The binder covers a surface of the bacterial small ribosomal subunit protein uS8 where strands meet loops. A loop carrying leucine and methionine lies beside a strand tyrosine, with lysines and other polar residues around them. Structures and binding effects alike are computed here, so they are plausible estimates rather than measurements.

Target sequence: MLTDPIADFLTRIRNAQNAGKASTFAPNSRIKIAIAEVLKNNKYISDYKVQDKKIEISFNKENIKLNLKRVSKPGQRIYVNNKNIPKVLSGMGIALLSTSEGIMTGKEAKKKNLGGELLCTVY

Starting nanobody: QWQLVESGGGLVQAGGSLRLSCTASGRPRSEFMMGWYRQTAGNEREWVAFIGRGRGGRYADSVKGRFTISRDNAKNTVYLQMNSLKPEDTAVYYCARRGESGNIFDEMWYWGQGTPVTVSS

Numbering runs sequentially along each chain, not by an antibody scheme. At the start, the binder's W47, F50 and W109 rest against target M92, while its Y37, R98, I104 and W109 gather around target L89. Binder E44 forms a salt bridge with target K87, and binder R58 hydrogen-bonds to target Y44. Each step makes substitutions in the template, the best design so far, and is compared with it.

## Step 1: CDR2 and CDR3

What does R55→G + I104→D + E107→A do?

Result: Predicted binding is reduced, and the template stays. Binder R55 and E107 only graze the target, but I104 makes a backbone hydrogen bond with target L89 and lies against L89, T121 and Y123. The variant cannot be placed reliably. A charged aspartate may suit that largely nonpolar spot poorly, though its effect is not isolated.

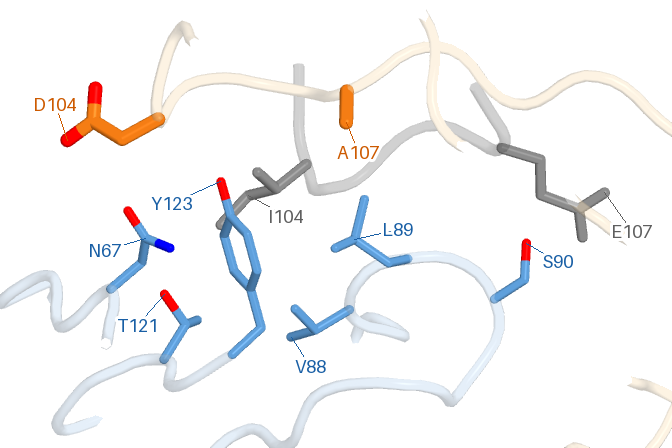
I104→D + E107→A, overlaid on the earlier pose near target L89, S90, T121 and Y123, with old side chains gray, new ones orange and target residues blue. The close-ups each come from a single predicted structure, whose polar contacts are dashed; some don't hold up in repeat predictions, and the text doesn't count them.

## Step 2: Positions 54, 58 and 105

How does G54→Y + R58→K + F105→R fare?

Result: It underperforms in silico and is dropped. In the template, CDR2's R58 bonds to target Y44, CDR3's F105 sits against target P86 and T121, and G54 has no stable partner. Trading a ring for a charge at 105 could be costly, but the variant's pose is too uncertain to assign blame.

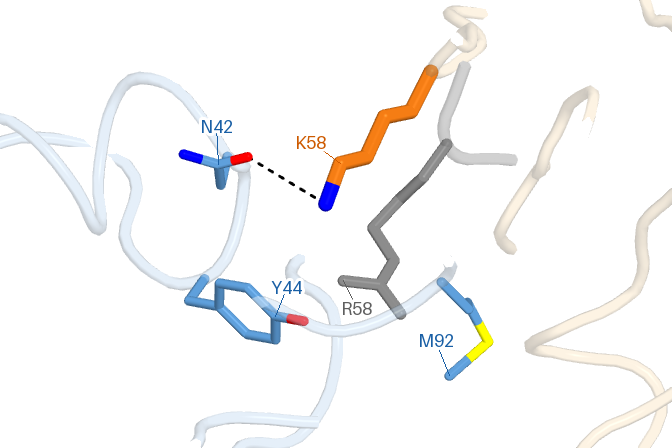
R58→K beside target N42, Y44 and M92.

## Step 3: Two CDR3 positions

What follows from R98→V + D106→E?

Result: Predicted binding is improved, and both substitutions enter the template. Valine keeps the arginine's contact with target L89, while neither acid at 106 engages the target steadily. Binder I104 gains target V88, and binder R58 stops resting against target Y44. A compact nonpolar residue is plausibly a better neighbour for leucine, although the two substitutions cannot be separated.

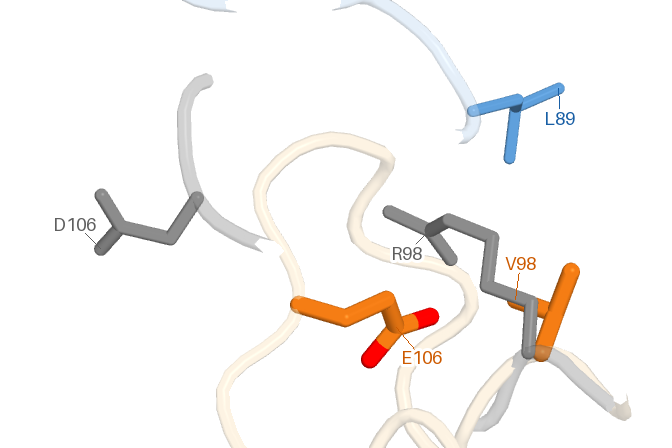
R98→V + D106→E near target L89, with the old binder overlaid on the new pose.

## Step 4: Aromatics in CDR2

How does the binder respond to F50→W + R58→Y?

Result: It is predicted to bind far worse, so neither is kept. Binder F50 and R58 both lean on target M92, and R58 also meets I64. No dependable pose emerges for the variant. Crowding by the new rings around the methionine is one possible cause.

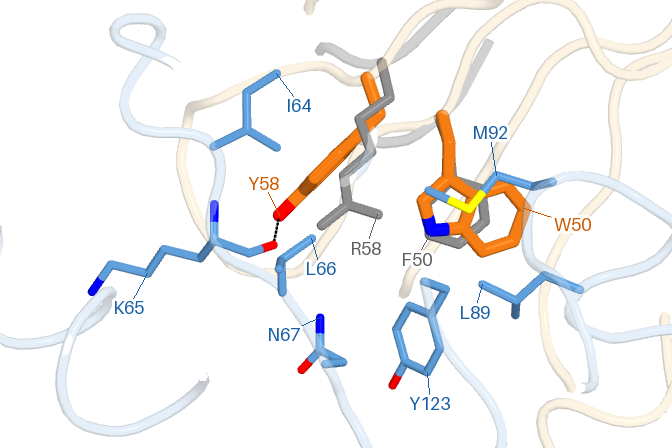
F50→W + R58→Y around target I64, M92 and Y123.

## Step 5: The end of CDR3

What is the effect of F105→Y + E107→G + W109→L?

Result: The predicted effect is positive, and all three are carried forward. The binder shifts on the target. Its residue 105 keeps target P86 and exchanges T121 for V71. G107 brushes target L89, where glutamate had no steady contact, and L109 retains target L89 but lacks tryptophan's hydrogen bond to S90.

Binder F50, R58 and V98 gain target I64, Y44 and Y123 respectively, while binder I104 leaves V88 and Y123. The smaller side chains may permit this new seating, but no single substitution can take the credit.

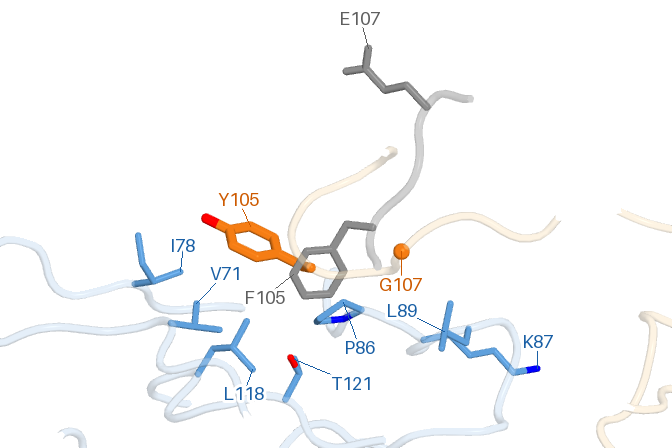
F105→Y + E107→G near target V71, P86, L89 and T121.

## Step 6: Position 104

What happens with I104→S in CDR3?

Result: The variant outperforms the template in silico and replaces it. In the shifted pose, the isoleucine contributes only a backbone hydrogen bond to target K69. Serine just skims that lysine, and the backbone of binder G102 bonds to it instead. With no nonpolar partner left, a small polar residue probably suits this site better.

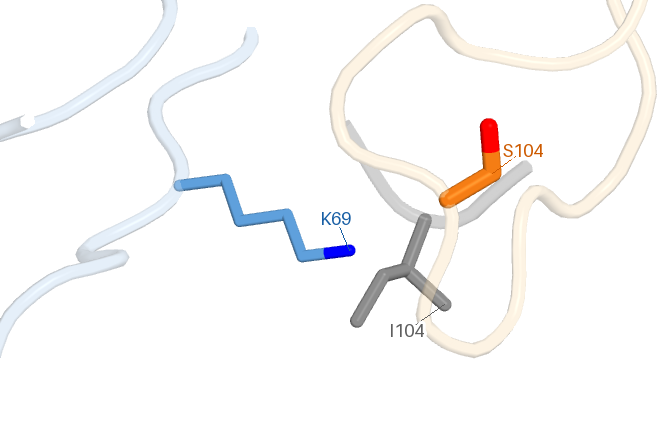
I104→S beside target K69.

## Step 7: Position 109

How does L109→F in CDR3 compare?

Result: Predicted binding is sharply reduced, and leucine stays. Phenylalanine keeps target L89 and adds S90, while binder E100 and Y105 gain target Y123 and T121 respectively. However, binder V98 loses target Y123, G102 loses K69, and E106 loses P86. The ring seems to disturb the way CDR3 now sits, so added local contact need not mean a better interface.

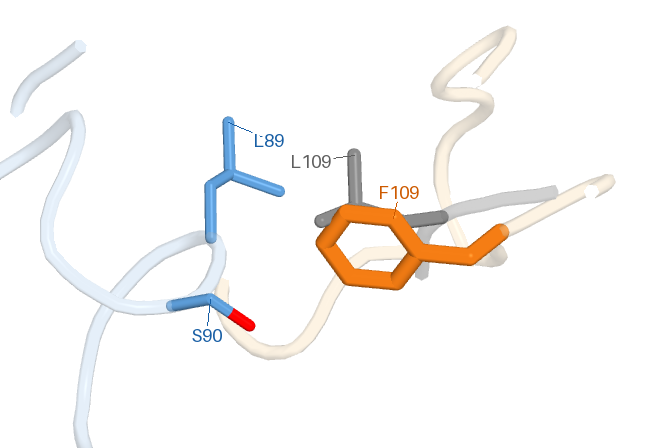
L109→F beside target L89 and S90.

## Step 8: Serine in CDR1

What does M33→S do?

Result: Predicted binding is essentially unchanged, and the template keeps methionine. That side chain lies against target N67 and Y123, whereas serine holds neither, and binder R58 also loses target I64. The methionine's contacts apparently contribute little.

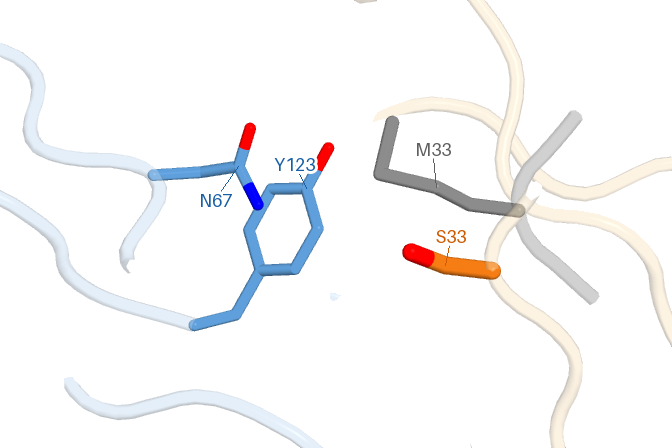
M33→S near target N67 and Y123.

## Step 9: Positions 53, 56 and 105

What comes of R53→Q + G56→S + Y105→G?

Result: The combination is predicted to weaken binding and is set aside. In CDR2, residue 53 loses a faint contact with target K65, while S56 turns glycine's light touch into a hydrogen bond with the target E62 backbone. Binder R58 loses target Y44. In CDR3, G105 bonds through its backbone to target T121, but the ring that covered V71, P86 and L118 is gone. Uncovering that hydrophobic patch is a likely cost, though it is not tested alone.

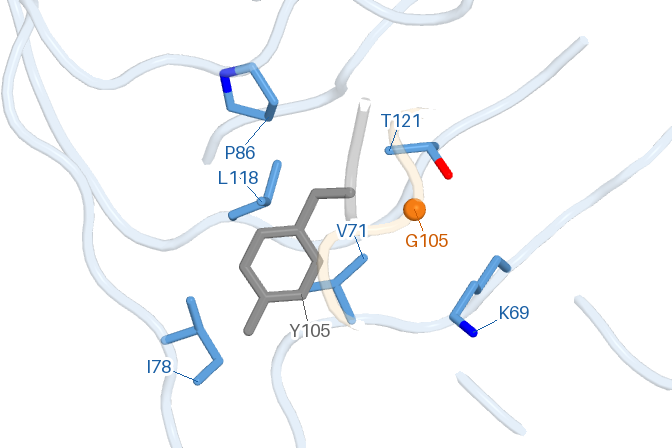
Y105→G among target V71, P86, L118 and T121.

## Step 10: Tryptophan at 57

How does G57→W in CDR2 fare?

Result: The predicted effect is about neutral, so glycine remains. The glycine only grazes target I64, while tryptophan lies against target E62 and pairs with it backbone to backbone. Binder R58 gains hydrogen bonds to target N42 and Y44, but binder K64 comes close to target K43. Repulsion between those lysines may offset the gains.

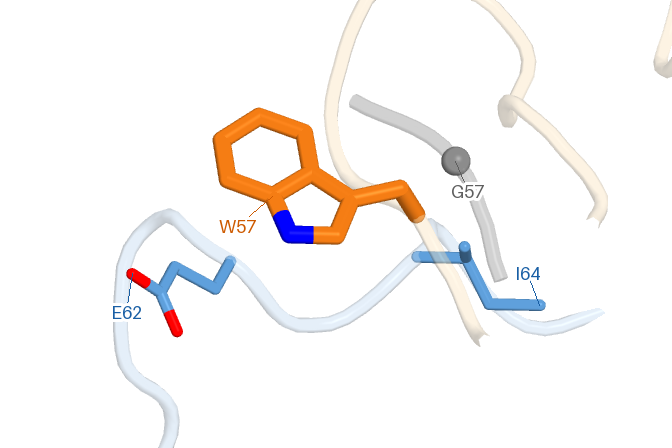
G57→W beside target E62 and I64.

## Step 11: Position 55

What does R55→G do on its own?

Result: The variant performs about as well as the template in silico and is not adopted. A glancing contact with target E62 gives way to one with N63. This CDR2 arginine appears dispensable, hinting that the CDR3 substitutions matter more in step 1, albeit on a different template.

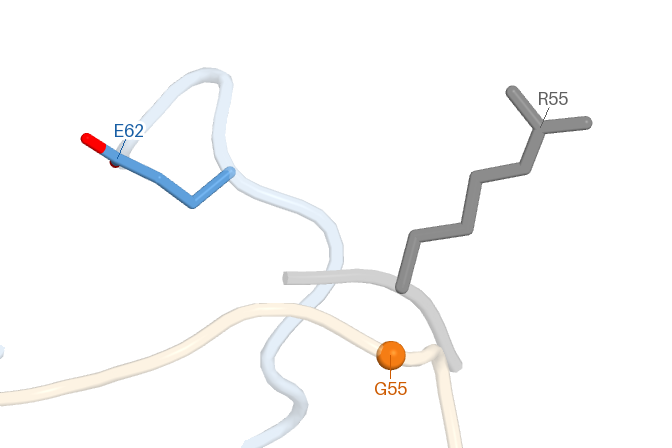
R55→G near target E62.

## Step 12: Glutamine in CDR1

What is the effect of M33→Q?

Result: It is predicted to strengthen binding and joins the template. Methionine's loose fit against target N67 and Y123 is replaced by a hydrogen bond to N67. Glutamine has similar reach but ends in an amide that can pair with asparagine. Since the shorter serine brings no gain, length and polarity together seem to be what counts.

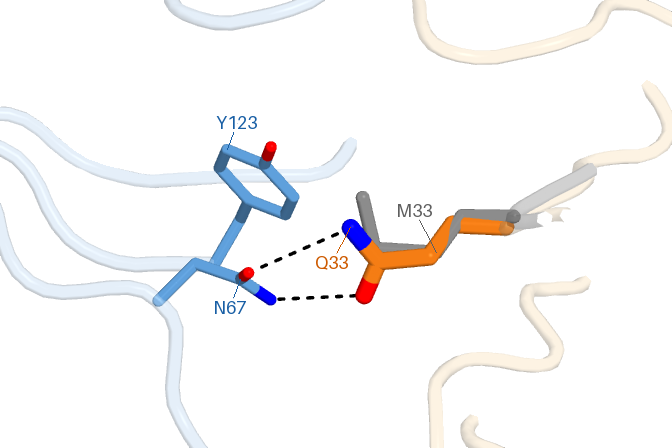
M33→Q beside target N67 and Y123.

## Step 13: Position 102

What follows from G102→Y in CDR3?

Result: Predicted binding stays about level, and the template stands. Glycine's backbone hydrogen bond to target K69 disappears, and tyrosine makes only passing contact with the lysine. That bond appears not to be essential.

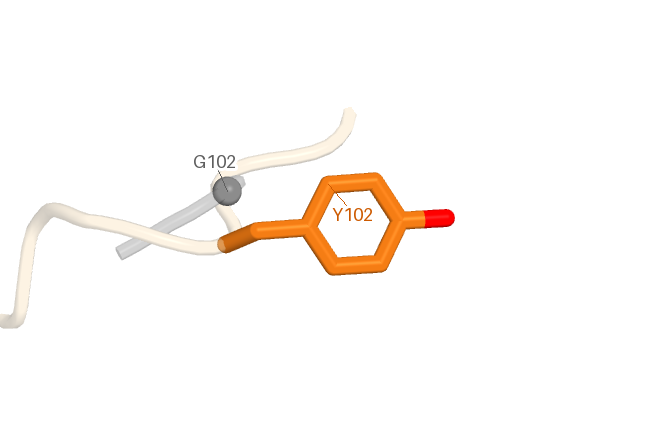
G102→Y, with no target residue near enough to be drawn.

## Step 14: Isoleucine at 57

How does the binder respond to G57→I?

Result: It is predicted to bind worse, and glycine is retained. Isoleucine gives up the slight contact with target I64 and finds no stable partner. Farther away, binder Q33 loses target N67, F50 loses Y123, and Y105 loses I78. Because tryptophan is tolerated here, size alone is an unlikely cause; branching next to the backbone may strain CDR2.

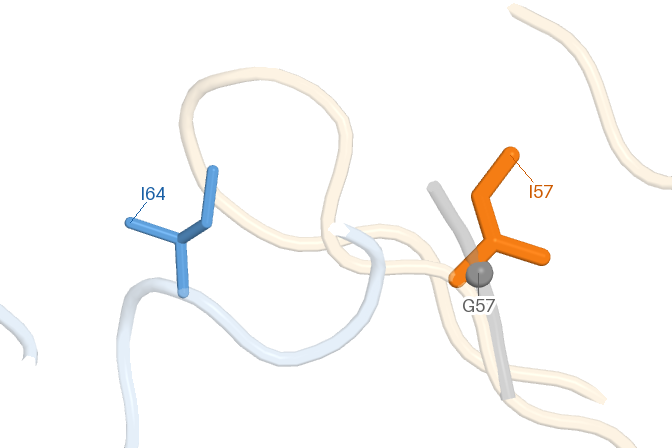
G57→I near target I64.

## Step 15: Neighbours in CDR2

What happens with G57→W + R58→W?

Result: The predicted effect is strongly negative, and the pair is discarded. Binder W57 has no lasting contact, and W58 meets target K43 instead of the arginine's partners, Y44 and I64. Binder F50 loses target Y123, while Y105 loses I78 and gains a backbone bond to T121. G57→W alone is neutral on an earlier template, so suspicion falls on R58→W or on the two bulky rings together.

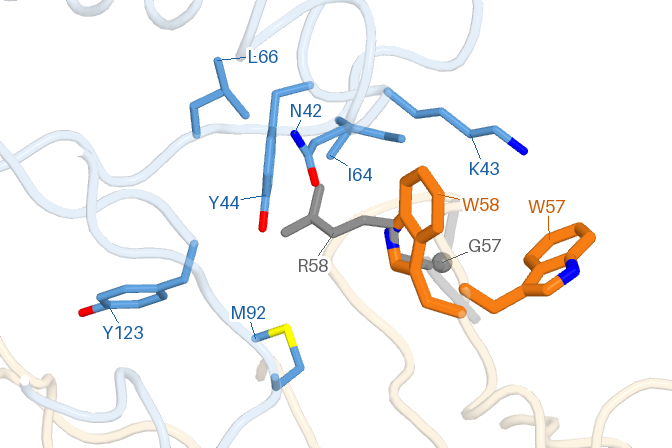
G57→W + R58→W near target K43, Y44, I64 and M92.

## Step 16: Positions 102 and 105

How does G102→R + Y105→F in CDR3 compare?

Result: Predicted binding is much the same, and neither substitution is taken up. Residue 102 again loses its backbone bond to target K69. Phenylalanine covers target V71, I78, P86 and L118 just as tyrosine does, suggesting that the ring matters more than its hydroxyl.

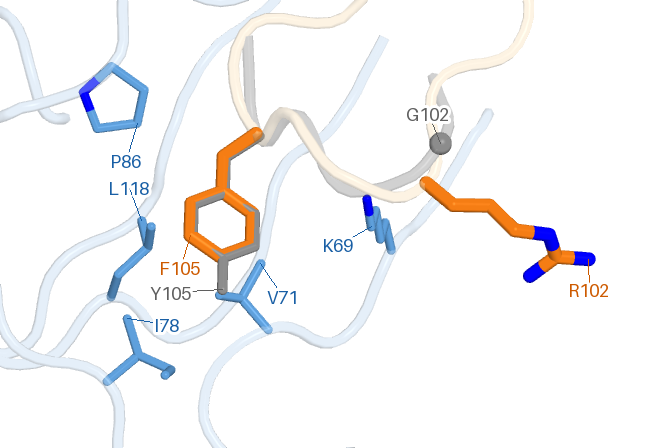
G102→R + Y105→F with target K69, V71, I78, P86 and L118.

## Step 17: Position 52

What does G52→L in CDR2 do?

Result: The variant underperforms in silico, leaving the template as it is. Leucine reaches target M92 and Y123, which glycine does not engage. Meanwhile, binder F50 loses target Y123, and binder Q33 and G102 lose their hydrogen bonds to target N67 and K69. The added side chain probably displaces neighbours that already fit.

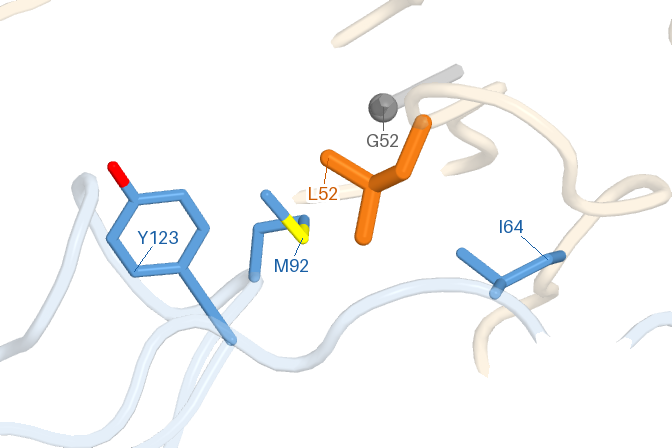
G52→L among target I64, M92 and Y123.

## The best design

The template from step 12 is the best overall. It carries M33→Q + R98→V + I104→S + F105→Y + D106→E + E107→G + W109→L and is predicted to bind far better than the start, with a confidently modelled interface.

Final sequence: QWQLVESGGGLVQAGGSLRLSCTASGRPRSEFQMGWYRQTAGNEREWVAFIGRGRGGRYADSVKGRFTISRDNAKNTVYLQMNSLKPEDTAVYYCARVGESGNSYEGMLYWGQGTPVTVSS

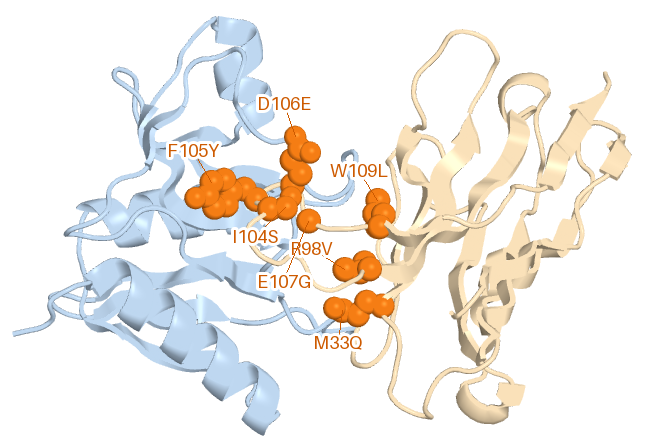
The whole final complex, with the target pale blue, the binder pale orange and side chains that differ from the start as orange spheres.

## What does this target want from a binder?

The predictions favor nonpolar cover in three places. Target L89 takes aliphatic side chains at binder 98 and 109, with hydrogen bonds to its backbone from binder Y37 and the E106 backbone. Target M92 sits against binder W47 and F50, and F50 shares target Y123 with V98. The target patch of V71, I78, P86 and L118 suits an aromatic ring at binder 105, either tyrosine or phenylalanine.

Around these, the predictions favor polar residues: glutamine at binder 33 to reach target N67, a small serine at 104, and arginine retained at 58 against target Y44 and I64. Binder R53 also engages target K65 and N67, S101 bonds to K69, and E44 pairs with K87, though none of these three is tested alone.

Binder positions 55 and 102 look tolerant. The predictions argue against phenylalanine at 109, leucine at 52 and isoleucine at 57. Less certainly, because the evidence comes from combined substitutions, they also discourage enlarging F50, putting a ring at 58 or removing the one at 105.